Student: The target is Selenoprotein W from Euplotes crassus.

Target sequence: MGVCGSKAEIFGSKDAEFTMKIQFCGGCSYRPKAVYVQKEVEKIFGEKLAVIFKKDLKVTGNFEITLFNQKTGESKLVHSKKNGGGFVKEDNFDEFKEKLAEFCSS

Starting binder sequence: GFKNLSPKDKIRVIISMIRLRILMRINRIIEKYLPNSPEGEELLEIVSDQREKYSEYLVKKLGEEEYDKLMPFIQ

All structures and binding effects discussed here are computed, not measured.

The first variant is L44M. The binder's Leu44, in helix 2, rests against the target's Leu57. What does methionine do?

Tutor: Predicted binding is essentially unchanged, so the starting design remains the parent sequence. Met44 still lies against target Leu57, although the pose shifts. Either hydrophobic side chain seems able to cover that leucine.

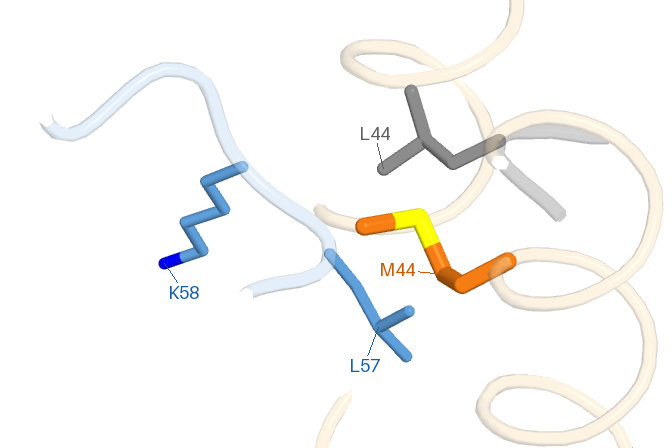
L44M, with the old side chain in gray, the new one in orange, and target Leu57 and Lys58 in blue. Dashes in these pictures mark polar contacts in a single prediction; the discussion ignores those that don't recur across predictions.

Student: Binder Glu52, in helix 2, touches target Arg31 and forms a salt bridge with target Lys55. How does E52W fare?

Tutor: It reduces predicted binding. The variant has no reliable pose, so its contacts are unknown. A bulky neutral ring is probably a poor substitute for a carboxylate between positively charged side chains.

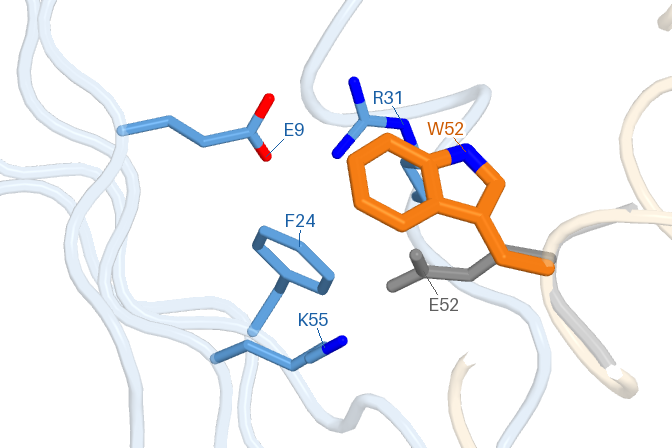
E52W laid onto the parent's pose, with target Glu9, Phe24, Arg31 and Lys55.

Student: What about R51M? Binder Arg51, also in helix 2, hydrogen-bonds to the target's Ser29 and Gly27 backbone.

Tutor: Predicted binding is improved, and this becomes the parent sequence. Met51 gives up those bonds and meets target Val59. In the shifted pose, binder Ser48 reaches target Leu57, and binder Glu31 pairs with target Lys58. A nonpolar side chain may suit the hydrophobic residues of this loop better than a charged one.

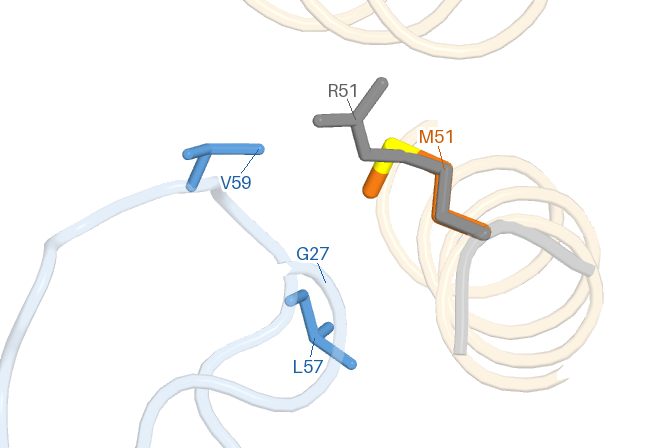
R51M, with the old binder laid onto the new pose beside target Gly27, Leu57 and Val59.

Student: In helix 1, binder Asn27 hydrogen-bonds to the backbone of target Leu57. What happens with N27D?

Tutor: Predicted binding is reduced. Asp27 only grazes target Leu57 and Lys58, and the binder's Leu44 and Met51 lose their hydrophobic contacts. An amide can donate a hydrogen bond to a backbone carbonyl and a carboxylate cannot, which likely explains the loss.

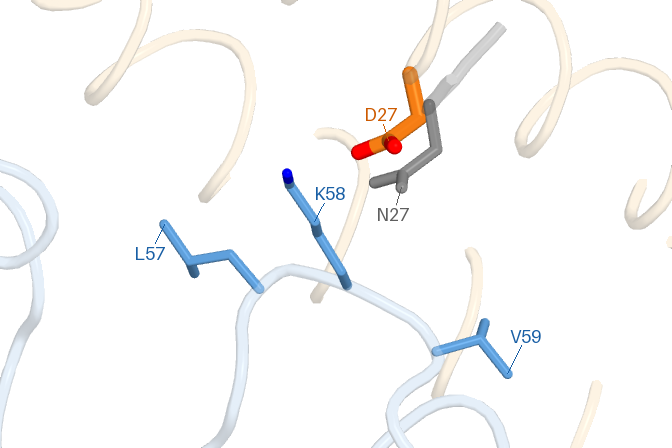
N27D beside target Leu57, Lys58 and Val59.

Student: Next is N36M+E52Q. Binder Asn36 sits in a loop with no lasting target contact, while binder Glu52 now touches the target's Gly26 and forms salt bridges with its Arg31 and Lys55.

Tutor: Together they greatly reduce predicted binding, and no dependable pose emerges. Removing the charge at 52 is the natural suspect, but this variant cannot separate the two changes.

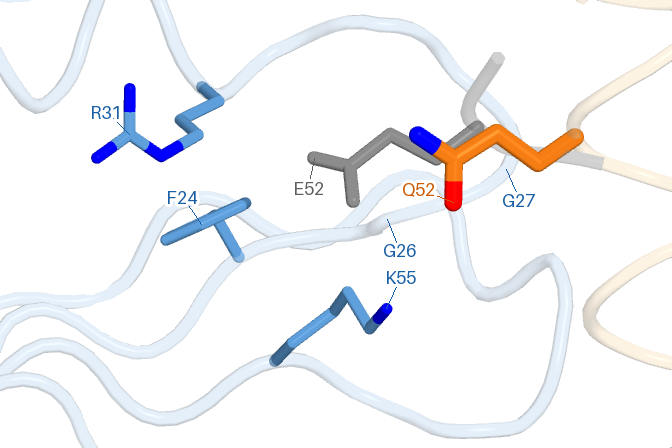
E52Q with target Phe24, Gly26, Gly27, Arg31 and Lys55.

Student: And E64D? Binder Glu64, in helix 3, has a salt bridge to target Lys33.

Tutor: That leaves predicted binding about the same, and the parent keeps Glu64. Asp64 makes the same bridge, so the shorter reach appears to cost little.

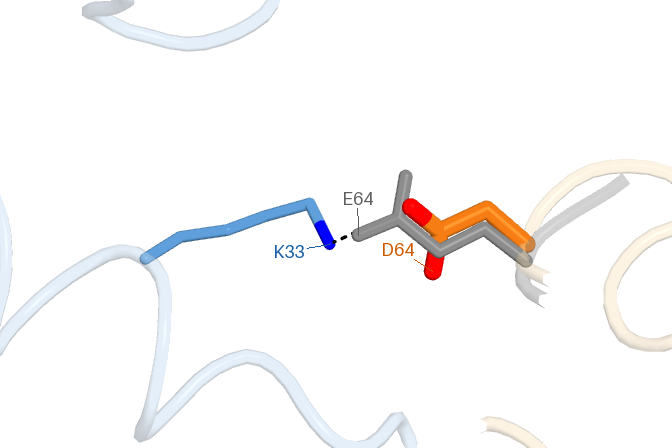
E64D next to target Lys33.

Student: Binder Met51 leans on target Val59. What does M51S do?

Tutor: Predicted binding is reduced. Ser51 scarcely reaches target Ser29, the pose moves, and binder Met24 also comes away from target Val59. This suggests that methionine contributes useful nonpolar bulk, which a small polar residue cannot supply.

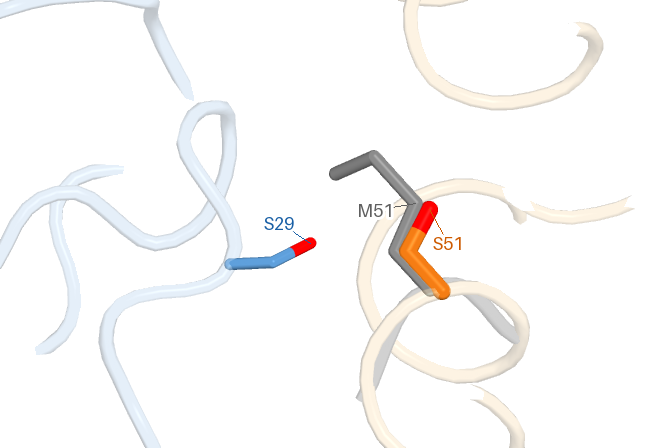
M51S near target Ser29, with the old binder laid onto the new pose.

Student: Consider E31Q+S55E. Binder Glu31, in helix 1, forms a salt bridge with target Lys58. Binder Ser55, in helix 2, hydrogen-bonds to the target's Gly26 backbone and touches its Ser29.

Tutor: The pair improves predicted binding, and both changes enter the parent sequence. Gln31 lies against target Lys58 and Val59, bonding to the latter's backbone. Glu55 hydrogen-bonds to target Ser29 and touches target Pro32. The pose shifts, moving binder Met51 from the target's Val59 to its Gly27 and bringing binder Glu52 near the like-charged target Glu9. The new hydrogen bonds may help, but neither change can be credited alone.

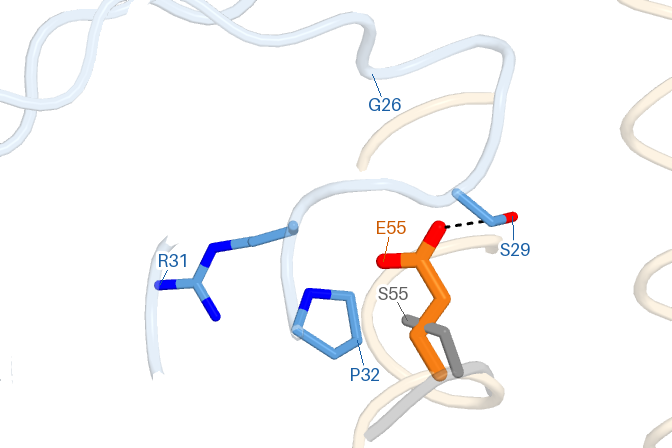
S55E, with the old binder laid onto the new pose by target Gly26, Ser29, Arg31 and Pro32.

Student: With binder Glu55 now against target Ser29 and Pro32, how does E55Y turn out?

Tutor: Predicted binding is sharply reduced, and the binder cannot be placed with confidence. An aromatic ring may be too large for the space where the target's helix begins.

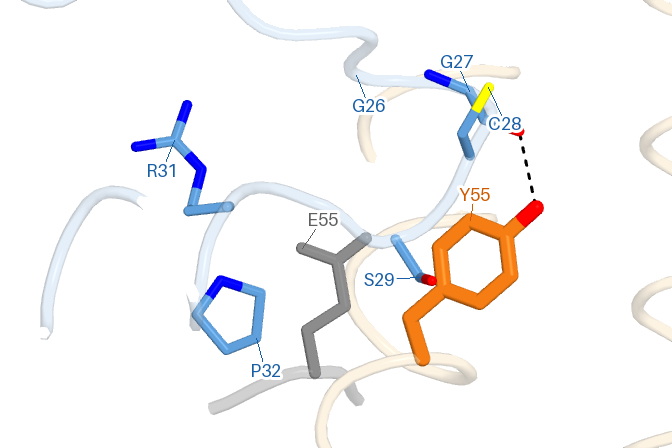
E55Y with target Gly26, Gly27, Cys28, Ser29, Arg31 and Pro32.

Student: What about L44F+D68A? Binder Leu44 touches target Leu57, and binder Asp68, in helix 3, has a salt bridge to target Lys33.

Tutor: Here predicted binding is reduced. Phe44 spreads over target Gly26, Gly27 and Leu57 through Val59, while Ala68 hardly meets target Lys33. The binder's Asn27 and Tyr67 both lose their hydrogen bonds to the target backbone. The lost polar contacts may outweigh the wider packing, though either change could be responsible.

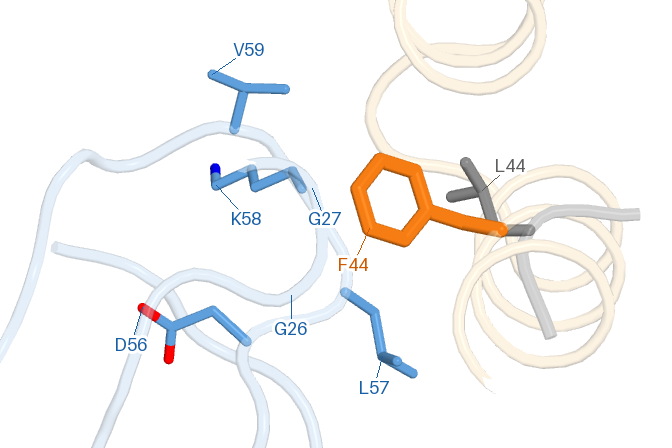
L44F with target Gly26, Gly27 and Asp56 through Val59.

Student: In R28E+D68P, the binder's Arg28, in helix 1, only brushes target Val59 beforehand, and its Asp68 has that bridge to target Lys33. What follows?

Tutor: A large reduction in predicted binding, with no trustworthy pose. Proline could distort helix 3 as well as remove the bridge, but the charge reversal at 28 may also contribute.

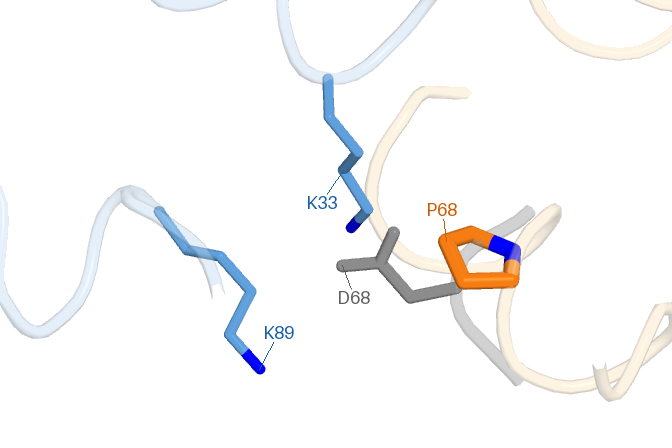
D68P laid onto the parent's pose, with target Lys33 and Lys89.

Student: In the current parent, binder Glu64 makes only glancing contact with target Pro32 and Tyr36. What does E64Q bring?

Tutor: Predicted binding is improved, so Gln64 joins the parent sequence. It hydrogen-bonds to the target's Pro32 backbone and rests on its Tyr36. Glutamine is about the size of glutamate but adds a hydrogen-bond donor, which probably suits a backbone carbonyl.

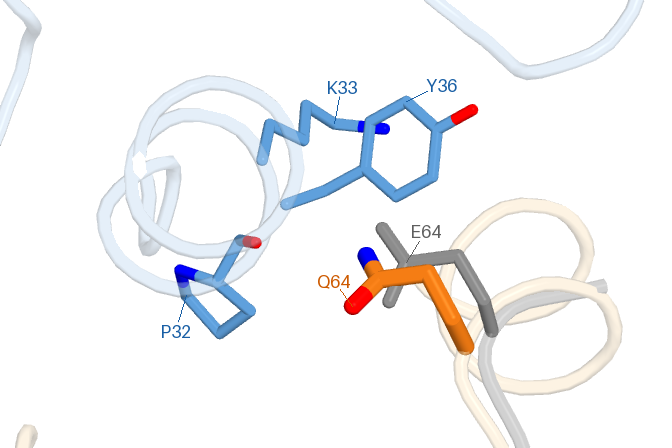
E64Q beside target Pro32, Lys33 and Tyr36.

Student: Binder Leu20, in helix 1, lightly touches target Ser29. How about L20Q?

Tutor: Predicted binding is greatly reduced, even though Gln20 gains a hydrogen bond to target Ser29. The contacts do not explain this. Perhaps the leucine supports the binder's own fold.

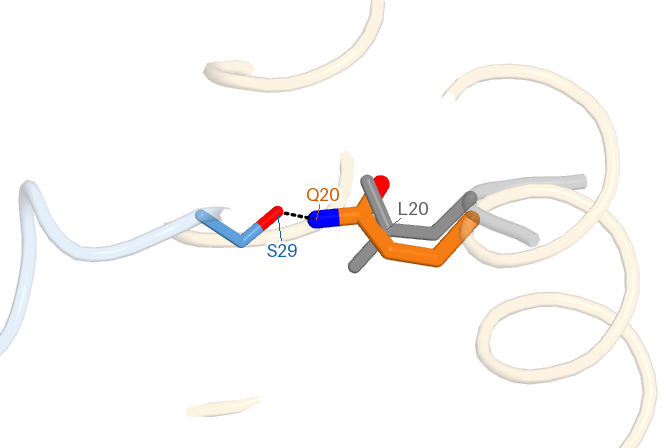
L20Q next to target Ser29.

Student: Binder Tyr67, in helix 3, hydrogen-bonds to the target's Ser29 backbone and lies against its Pro32. What is the effect of Y67E?

Tutor: It reduces predicted binding. Glu67 still touches target Pro32, but the hydrogen bond is gone. Tyrosine's ring likely holds a donor hydroxyl within reach of the backbone, something glutamate cannot imitate.

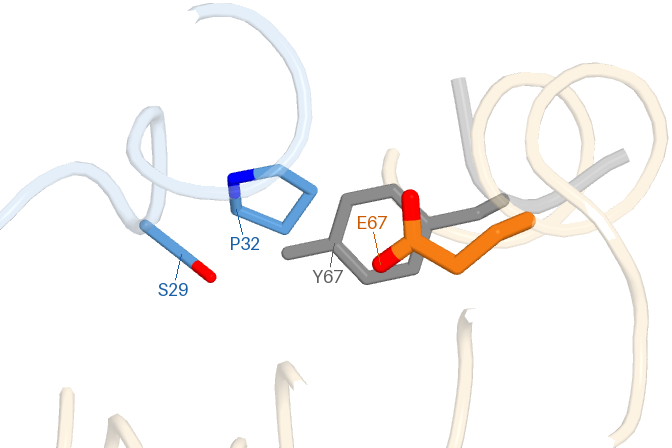
Y67E with target Ser29 and Pro32.

Student: And E55F, replacing the binder glutamate that bonds to target Ser29 and touches target Pro32?

Tutor: Predicted binding is strongly reduced, with no reliable pose. Phenylalanine behaves like tyrosine here, which points to the ring's bulk rather than the hydroxyl as the difficulty.

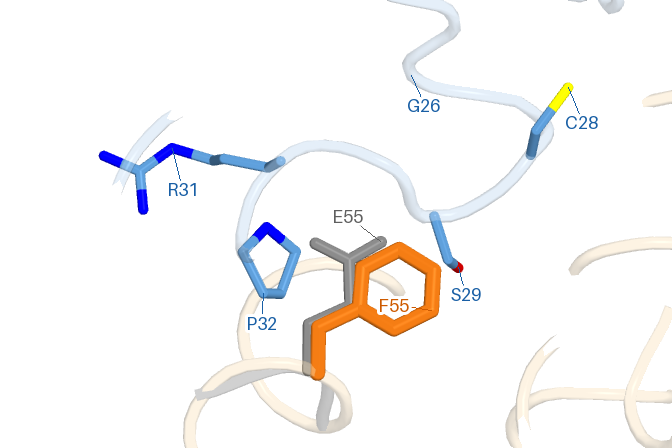
E55F laid onto the parent's pose, with target Gly26, Cys28, Ser29, Arg31 and Pro32.

Student: Binder Glu52 forms salt bridges with target Arg31 and Lys55 and sits near target Glu9. What does E52D do?

Tutor: Predicted binding is roughly unchanged, and Glu52 stays. Asp52 keeps the bridge to target Lys55 and still touches target Arg31, though without bridging to it. Set beside the tryptophan and glutamine variants, this suggests that negative charge matters more than exact length.

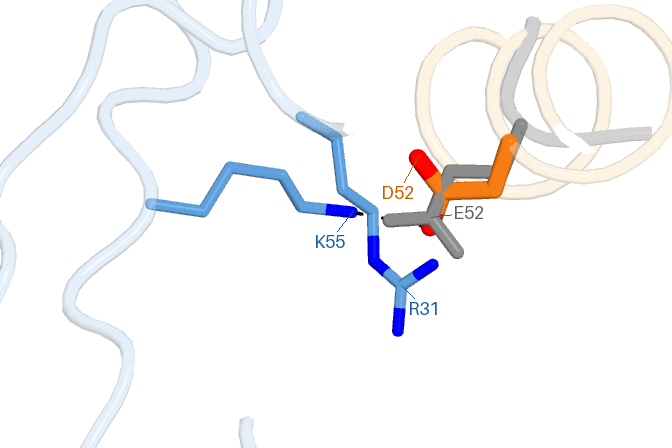
E52D with target Arg31 and Lys55.

Student: Binder Asp49, in helix 2, has a salt bridge to target Lys7. How does D49L fare?

Tutor: There is no appreciable change in predicted binding, and the parent retains Asp49. Leu49 makes no persistent target contact, so that bridge appears dispensable, as salt bridges exposed to water often are.

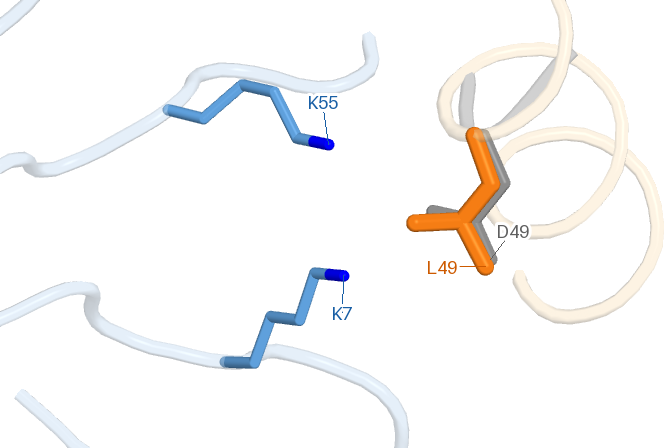
D49L with target Lys7 and Lys55.

Student: What about Q64P? Binder Gln64 bonds to the target's Pro32 backbone and touches its Tyr36.

Tutor: Predicted binding is reduced. Pro64 has no stable contact with the target, and a new salt bridge from binder Asp68 to target Lys89 does not make up the difference. Proline lacks the amide donor and may also alter the local backbone.

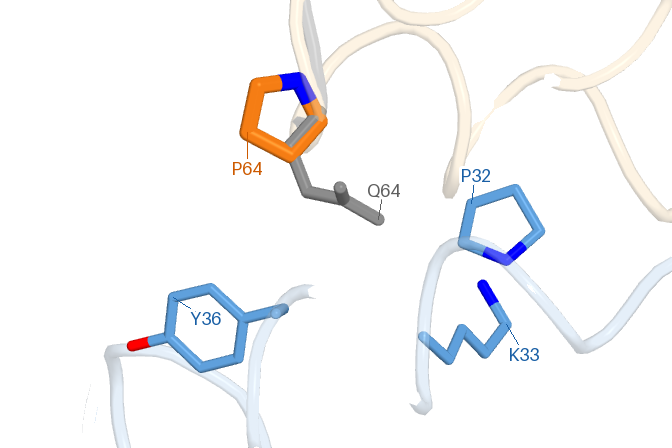
Q64P beside target Pro32, Lys33 and Tyr36.

Student: Binder Glu55 still hydrogen-bonds to target Ser29 and rests on target Pro32. What happens with E55A?

Tutor: Predicted binding is improved, making this the parent sequence. Ala55 settles against target Gly27 in a shifted pose. Binder Met24 regains target Val59, binder Ser48 regains target Leu57, and binder Asp49 pairs with target Lys55, while binder Gln31 loses its backbone hydrogen bond. A small, helix-favoring residue probably lets helix 2 fit closely against the target's glycines, consistent with the poor showing of both aromatics.

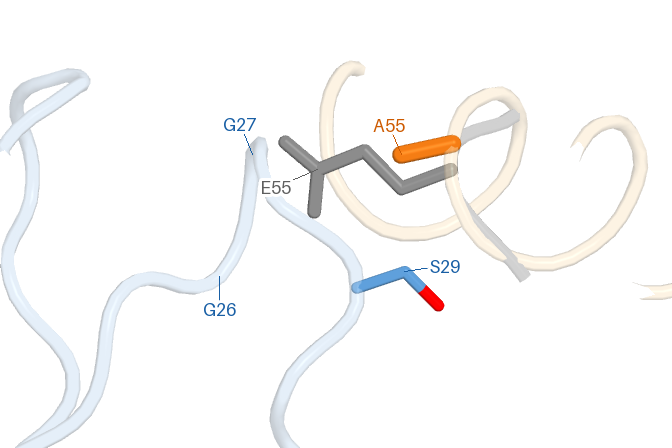
E55A, with the old binder laid onto the new pose by target Gly26, Gly27 and Ser29.

Student: Which design is best overall?

Tutor: That last variant, which carries E31Q+R51M+S55A+E64Q relative to the start. Its predicted binding is greatly improved over the starting design, and its interface is modelled with confidence.

Final binder sequence: GFKNLSPKDKIRVIISMIRLRILMRINRIIQKYLPNSPEGEELLEIVSDQMEKYAEYLVKKLGQEEYDKLMPFIQ

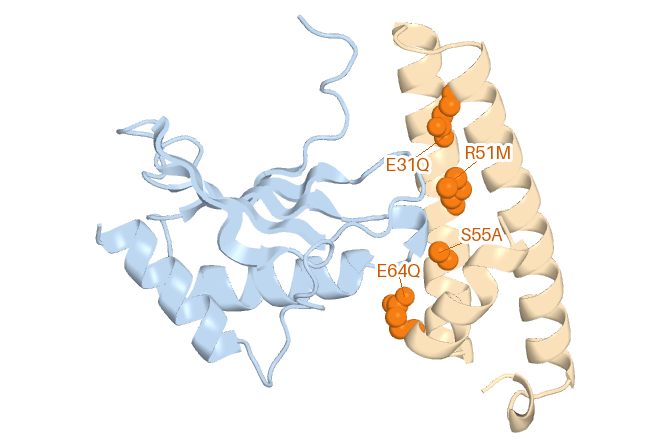
The final complex, with the target in pale blue, the binder in pale orange, and side chains that differ from the start as orange spheres.

Student: So what does this target want from a binder?

Tutor: The predictions favor covering the target's Leu57 and Val59, mainly with nonpolar side chains such as the binder's Met24, Leu44 and Met71. Methionine serves about as well as leucine at 44. It is also preferred to arginine or serine at binder position 51, although Met51 has no steady target contact in the final pose, so its role may be indirect.

They also favor neutral hydrogen-bond donors facing the target's backbone. In the final complex, the binder's Asn27, Gln64 and Tyr67 bond to the backbones of target Leu57, Cys28 and Gly27, respectively, the latter two having changed partners as the pose moved. On helix 2, the preference is for an acid at 52, facing target Arg31 and Lys55, and a small residue at 55, against target Gly27. Binder Gln31 touches target Lys58, but its separate contribution is unknown.

In the binder, the predictions argue against aromatic rings at 52 or 55, acids at 27 or 67, proline at 64 and glutamine at 20. Replacing Asp68 also deserves caution, though that evidence comes only from paired changes.